Biochemist: Which surface does this 65-residue minibinder cover? Its target is a bacterial thioredoxin.

Target sequence: MTNEGEKEFPKSFNRLIKESDKPVLVDFFATWCKPCNAVSPTIKKLAKEYKGRILTIKIDIDVKRHVQSRYHVISVPTIMLFWKGEELLRISGAQSYEHYKEQIELHLPKE

Starting binder: NPPFGHIEILGPENPREVVRAFQFLVEEIELDEEALKREFREFLRAPEEGEEFKREALEIFLELL

Here is the predicted structure of the unmutated complex.
């Protein structure tokens, strides 16, 4: 019996968002993406602000292509919020700190 | 030229959270102990936390091996 050895590429990200004890904010980026680089300081600021309430991760879509495909990330940057394996928020494009913060607060689970 | 900055954890609450996130991210990959150490050290480069925080995270990681 091999539940964890069964072939399905790669399941670690899916397990992370499913099993995390806090919501997971994901910044999907690419190294060639200038708007991604421009928004990166904003994402880092949010990560620091939500320390302890949100787990923040940046993922290069050229490295984790199956994650990109699975969640239909068609442009970068795309910022998503996950809780218990479900997508709560999806924001395409570089936005202001205030816009990201407002949307995150609106969609955070009330726990 | 390894692309080890491709997955980054930002603003971790504590060193244990870094280790836990890493474990999930590599769980499906069969790496030997030395490769795991190498990958974890690369994973530690992204957080902006200081060297003491990162040293503590490394210590926790090594104890789990």
């Amino acid at each position: 019996m091999t539940n964890e050895g069964e072939k399905e590429f790669p399941k670690s990200f899916n397990r992370l968002i499913k099993e995390s004890d806090k919501p997971v904010l994901v910044d999907f980026f690419a190294t060639w993406c200038k708007p991604c680089n421009a928004v990166s300081p904003t994402i880092k600021k949010l990560a620091k602000e939500y320390k302890g309430r949100i787990l923040t991760i940046k993922i290069d879509i050229d490295v984790k292509r199956h994650v990109q495909s699975r969640y239909h990330v068609i442009s970068v940057p795309t910022i998503m919020l996950f809780w218990k394996g479900e997508e709560l928020l999806r924001i395409s494009g570089a936005q202001s700190y205030e816009h990201y913060k407002e949307q995150i607060e609106l969609h955070l689970p009330k726990e | 030229n390894p692309p080890f900055g491709h997955i980054e954890i930002l603003g971790p609450e504590n060193p244990r959270e870094v280790v836990r996130a890493f474990q999930f991210l590599v769980e499906e990959i069969e790496l030997d102990e030395e490769a795991l150490k190498r990958e974890f050290r690369e994973f530690l480069r992204a957080p902006e936390e200081g060297e003491e925080f990162k040293r503590e995270a490394l210590e926790i990681f090594l104890e789990l091996l």

Structural biologist: Chiefly an exposed strand and its surroundings. Binder H6, E8 and L10 form backbone hydrogen bonds with target D60, K58 and T56, while binder E13 and E17 form salt bridges with target K22. All structures and binding outcomes here are computed, not measured. Each variant is compared with its parent, the best design up to that point.

Biochemist: Take H6R with L25W. Binder H6 hydrogen-bonds to target D60 and packs against D60 and V63; L25 has no steady contact. Where is this variant predicted to stand?

Structural biologist: Behind the parent, with no reliable pose. Arginine may fit poorly beside D60, or tryptophan may be too bulky, but the pair cannot be separated.

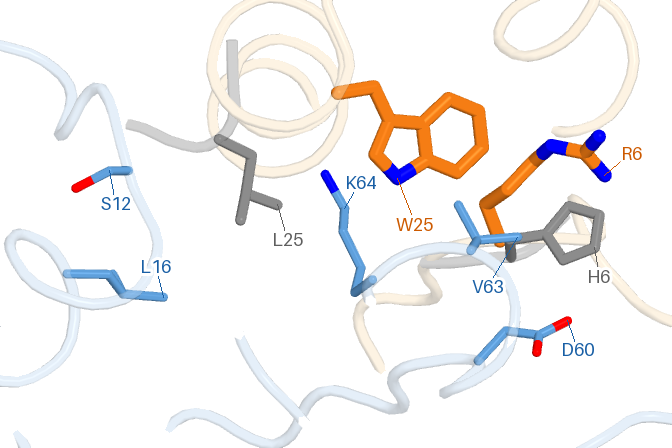
H6R and L25W near target S12, L16, D60, V63 and K64, with old side chains gray, new ones orange and target residues blue. Throughout, dashed lines are the polar contacts of just the one model drawn; the text goes by what most predictions agree on, which may be fewer bonds.

Biochemist: Binder E17 pairs with target K22 and rests on L55, while binder V26 has no steady contact. Is E17Y with V26I predicted to be deleterious?

Structural biologist: Yes, and the model cannot place the binder with confidence. Tyrosine gives up the charge that complements K22, a plausible cost, though V26I could contribute.

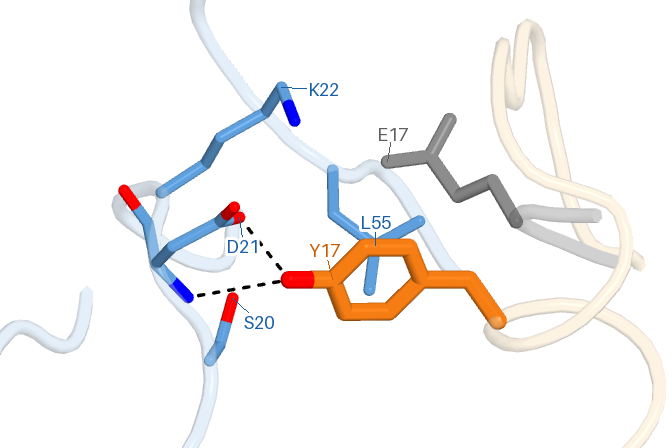
E17Y with target S20, D21, K22 and L55.

Biochemist: Is E8D with I9Y worth pursuing? In the binder's strand, E8 bonds through its backbone to target K58 and packs against it, and I9 touches target L55.

Structural biologist: No, it is predicted to bind worse, and no convincing pose emerges. Either a shorter acid or a bulky ring might disturb the strand pairing.

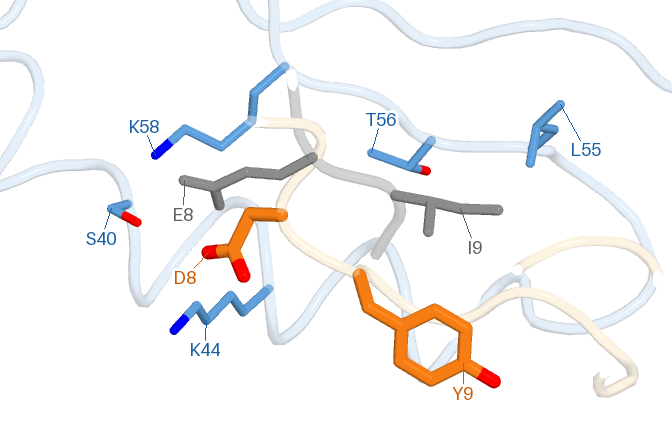
E8D and I9Y with target S40, K44, L55, T56 and K58.

Biochemist: Does E8D alone, at that contact with target K58, leave predicted binding intact?

Structural biologist: Yes, essentially untouched, so the parent stays. The pose shifts and the packing on K58 goes, but the backbone bond survives. That suggests the previous loss came from I9Y, alone or in combination.

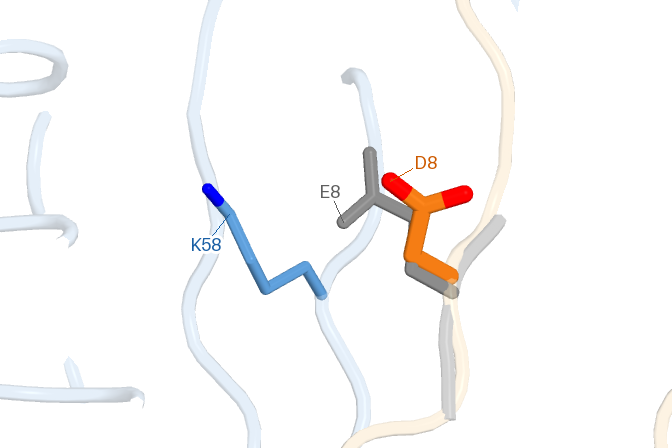
E8D beside target K58.

Biochemist: Binder I7 leans on target K64, and L25 has no regular partner. How does I7Y with L25N compare with the parent?

Structural biologist: It falls behind in the prediction and lacks a trustworthy pose. Both substitutions replace aliphatic side chains with more polar ones, but I cannot say which matters.

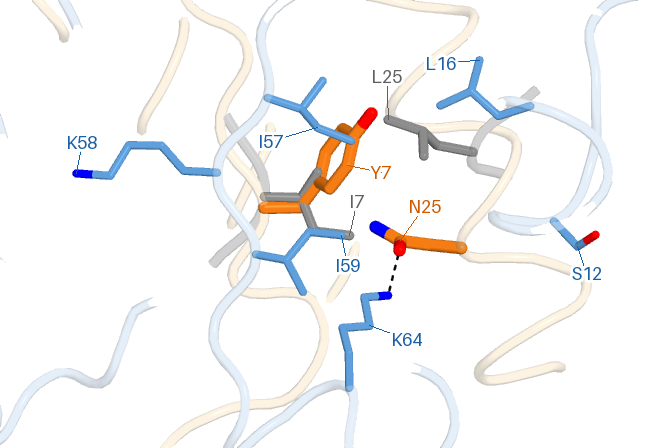
I7Y and L25N with target S12, L16, I57, K58, I59 and K64.

Biochemist: Neither N1, at the binder's tip, nor A21, in its first helix, steadily touches the target. Is N1P with A21V deleterious?

Structural biologist: No, it is predicted to be highly advantageous, and it becomes the parent. P1 still has no steady contact, but V21 packs against target L55 and I57. As the pose shifts, binder E8 gains a salt bridge to target K44, while binder I7 and I9 leave target K64 and L55. Valine probably fills a hydrophobic space that alanine cannot reach, although neither substitution is tested alone.

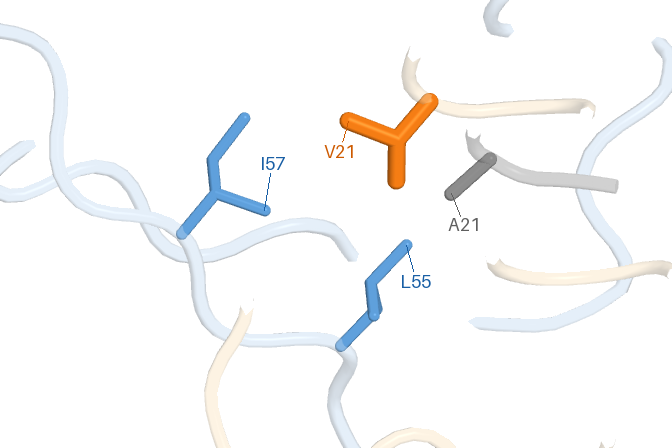
A21V with target L55 and I57.

Biochemist: In this parent, binder F24 lies against target F13, and E27 grazes target S12. Is F24I with E27A worth pursuing?

Structural biologist: Not for binding, which is predicted to be about the same. I24 settles against target R15 and L16, and A27 just brushes R15. In the shifted pose, binder R20 gains a salt bridge to target D21 while E8 loses its bridge to K44, so gains and losses may cancel. Neither substitution is kept.

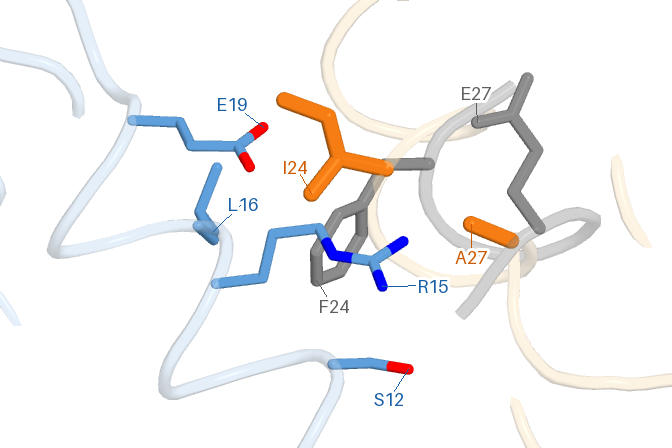
F24I and E27A with target S12, R15, L16 and E19, the old binder laid onto the new pose.

Biochemist: Binder E8 now has that salt bridge to target K44, plus its backbone bond and packing with K58. Does E8H leave binding intact?

Structural biologist: Yes, and predicted binding improves greatly, making this the parent. H8 keeps the backbone bond and packs on target F29. The pose shifts, bringing binder F24 against target V24 and H6 against target D62, though H6 loses one hydrogen bond to D60. The ring seems to suit F29, which neither acid contacts, and the repositioning may add to the gain.

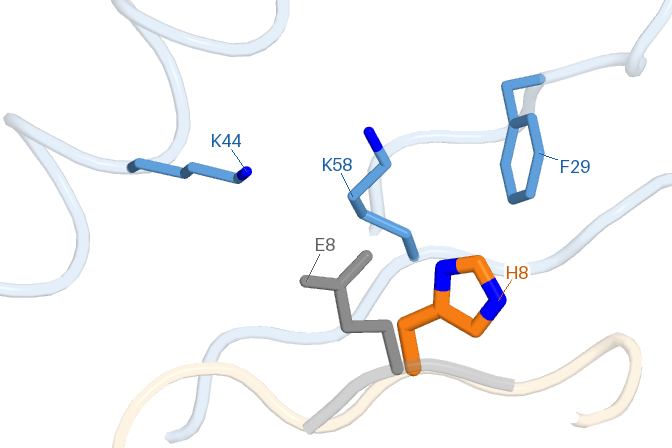
E8H with target F29, K44 and K58.

Biochemist: Binder H6 retains its backbone bond to target D60 and packs against D60, D62 and V63. Where does H6G stand?

Structural biologist: Behind the parent in predicted binding. The backbone bond persists, but the packing disappears and the binder takes a different pose. The histidine side chain probably helps hold this loop in place.

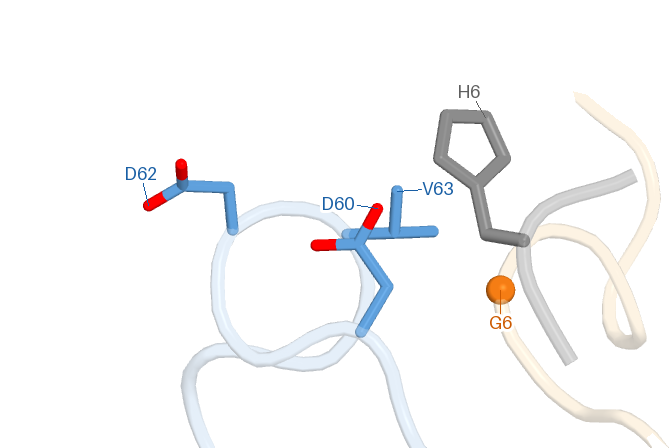
H6G with target D60, D62 and V63.

Biochemist: Binder G11 only skims target K51. Binder E28 has a backbone hydrogen bond with target Y71 and touches G85. Is G11K with E28R deleterious?

Structural biologist: No, the prediction finds it advantageous, and both carry forward. K11 packs on target A47. R28 keeps the earlier contacts and adds a hydrogen bond to the backbone of G85, which suits arginine as a long hydrogen-bond donor. Binder L10 also gains target I43, while a few other contacts lapse. Either substitution could account for the gain.

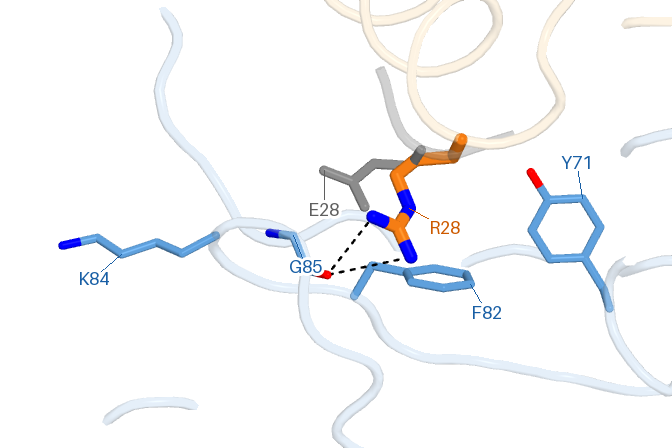
E28R with target Y71, F82, K84 and G85.

Biochemist: Binder F24 now sits among target V24, V26, I57 and F82, and H6 remains on target D60, D62 and V63. Is H6F with F24L worth pursuing?

Structural biologist: No, it is expected to bind far worse, and its placement is uncertain. Phenylalanine may suit the two aspartates poorly, and leucine may underfill the hydrophobic patch; their effects are not separable here.

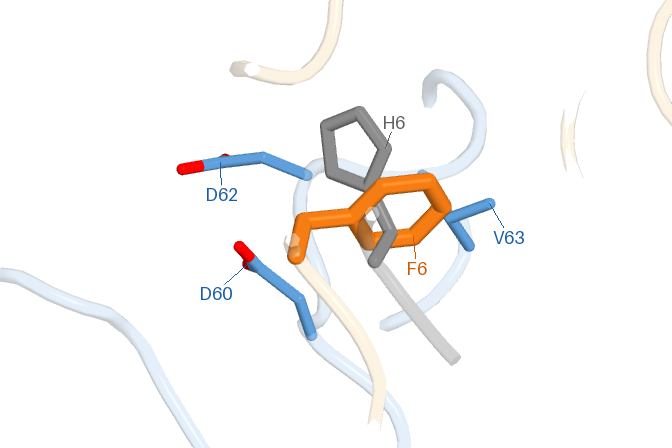
H6F with target D60, D62 and V63, the variant laid onto the parent's pose.

Biochemist: Does F24I alone, in that same hydrophobic patch, leave binding intact?

Structural biologist: No, it severely impairs predicted binding, leaving no dependable pose. The earlier variant containing F24I held level, but its parent had F24 against target F13. Now that the ring nestles among V24, V26, I57 and F82, a smaller, branched side chain apparently cannot replace it.

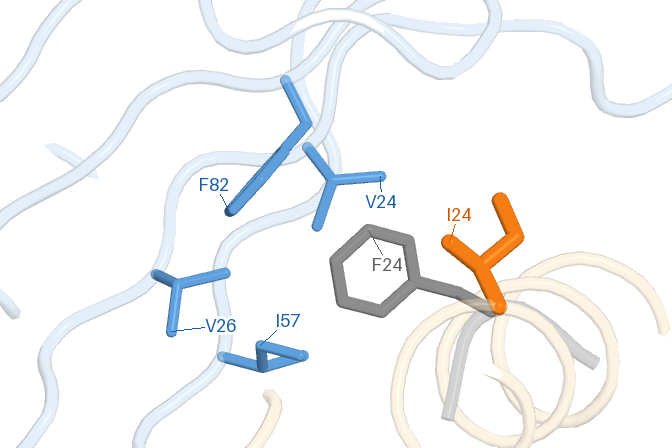
F24I with target V24, V26, I57 and F82, the variant laid onto the parent's pose.

Biochemist: Where does H6G stand against the current parent, whose H6 still covers target D60, D62 and V63?

Structural biologist: Far behind, by the prediction. Again G6 keeps only the backbone bond to D60, and the pose changes. That bond seems insufficient without the side chain's packing, and glycine's flexibility may add to the cost.

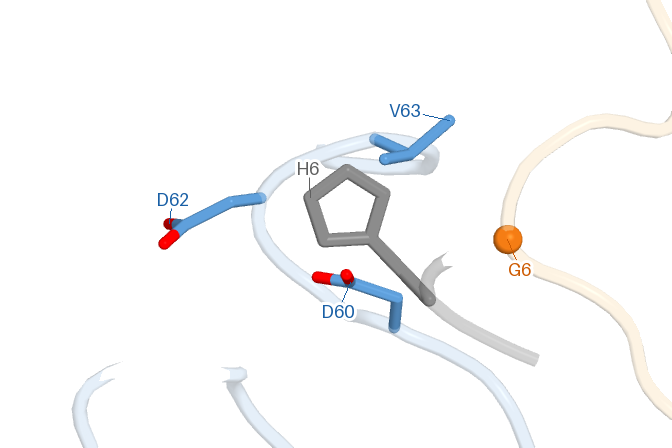
H6G beside target D60, D62 and V63.

Biochemist: Suppose H6G, at the same site, comes with E48D, in a binder loop with no steady target contact. Is that deleterious?

Structural biologist: Yes, the predicted loss is large. The pose differs, G6 holds just its backbone bond, and D48 finds no steady partner. H6G alone is enough to explain a loss of this size.

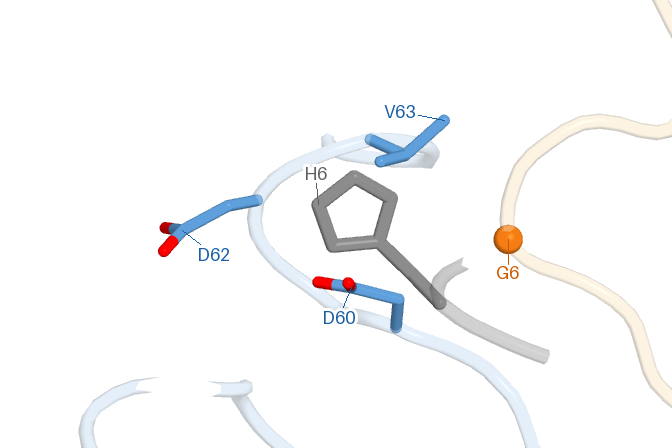
H6G, from the variant with E48D, near target D60, D62 and V63.

Biochemist: Is H6G with F24I worth pursuing? It alters both the binder's contact around target D60 and its contact around target I57 and F82.

Structural biologist: No, modelled binding is worse. In a different pose, G6 keeps its backbone bond, while I24 packs on target R15 and L16 and makes a backbone hydrogen bond with R15. The loss is smaller than with either substitution alone, which the contacts do not clearly explain.

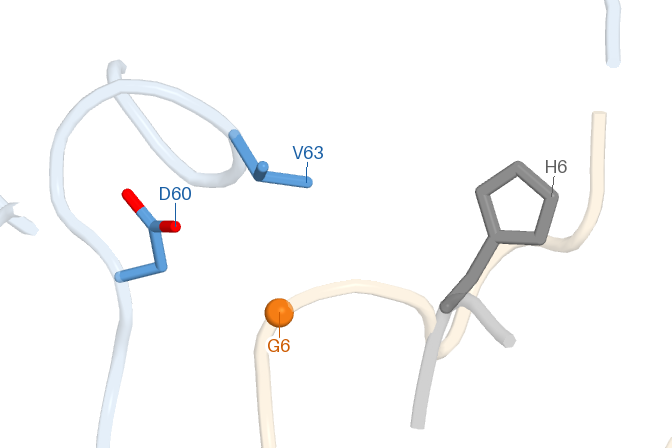
H6G with target D60 and V63, the old binder laid onto the new pose.

Biochemist: Binder P3 has no steady target contact, whereas F24 occupies the hydrophobic patch. Does P3L with F24I leave binding intact?

Structural biologist: No, predicted binding drops sharply and no pose is convincing. F24I does that by itself, so this says little about P3L.

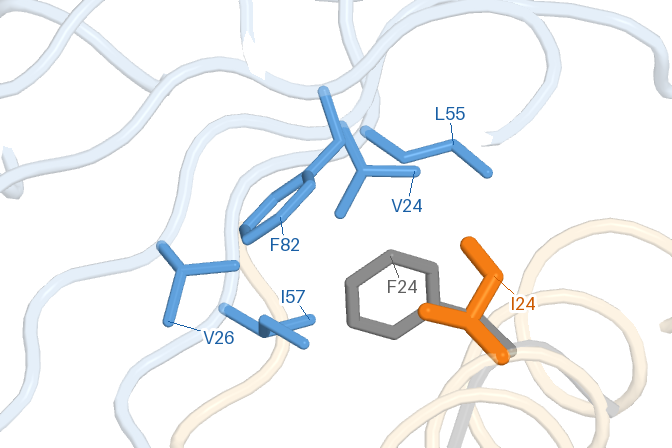
F24I with target V24, V26, L55, I57 and F82, the variant laid onto the parent's pose.

Biochemist: And where does P3L with E27A stand? Binder P3 lacks a steady partner, and E27 only brushes target N14.

Structural biologist: Far behind the parent in the prediction, without a reliable pose. Such sparse contacts do not explain it. Proline might stiffen the binder's opening loop, but neither substitution is isolated.

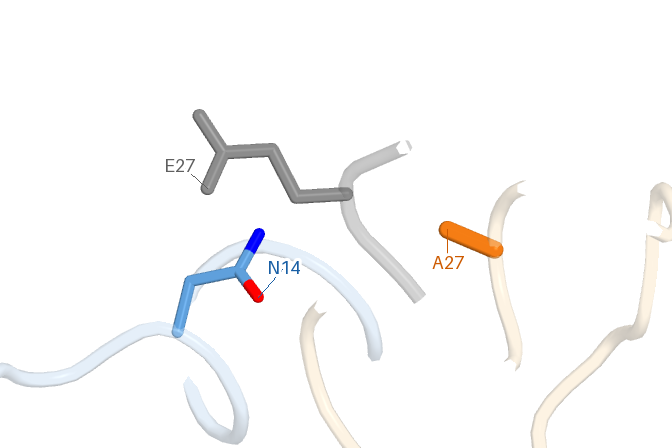
E27A near target N14, the variant laid onto the parent's pose.

Biochemist: Which design comes out best overall?

Structural biologist: The one carrying N1P, E8H, G11K, A21V and E28R. It is predicted to bind far better than the starting design, with a confidently modelled interface.

Final binder: PPPFGHIHILKPENPREVVRVFQFLVERIELDEEALKREFREFLRAPEEGEEFKREALEIFLELL

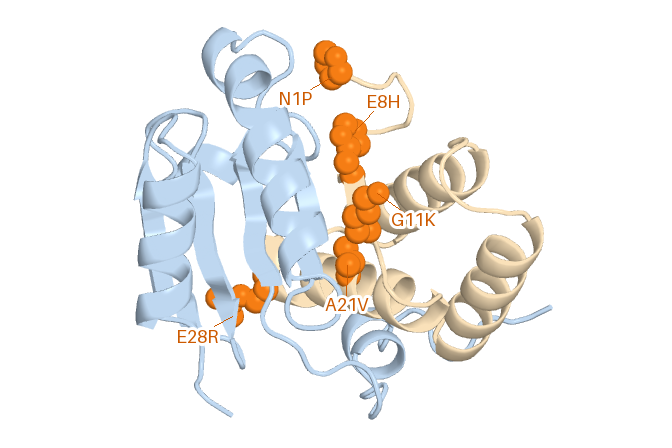
The final complex, with the target pale blue, the binder pale orange and side chains that differ from the start as orange spheres.

Biochemist: So what does this target want from a binder?

Structural biologist: The predictions favor backbone pairing from binder positions 6, 8 and 10 to target D60, K58 and T56, supported by side-chain packing. They favor histidine at 6 against target D60, D62 and V63, and histidine over an acid at 8, beside target F29. Leucine at 10 covers target I43, K44 and A47, though it is never varied.

From the binder's first helix, they favor phenylalanine at 24 among target V24, V26, I57 and F82. Valine at 21 against target I57, arginine at 28 by target G85 and lysine at 11 on target A47 also look useful, but each arrives with a second substitution. Binder E13 and E17 complement target K22, and in the final model binder F22, V26 and L36 gather around target F13.

The predictions argue most clearly against glycine at binder position 6, and against isoleucine at 24 once that position sits in the hydrophobic patch. With less certainty, since the evidence comes from paired substitutions, they also disfavor arginine or phenylalanine at 6, tyrosine at 7, 9 or 17, and leucine at 3 or 24.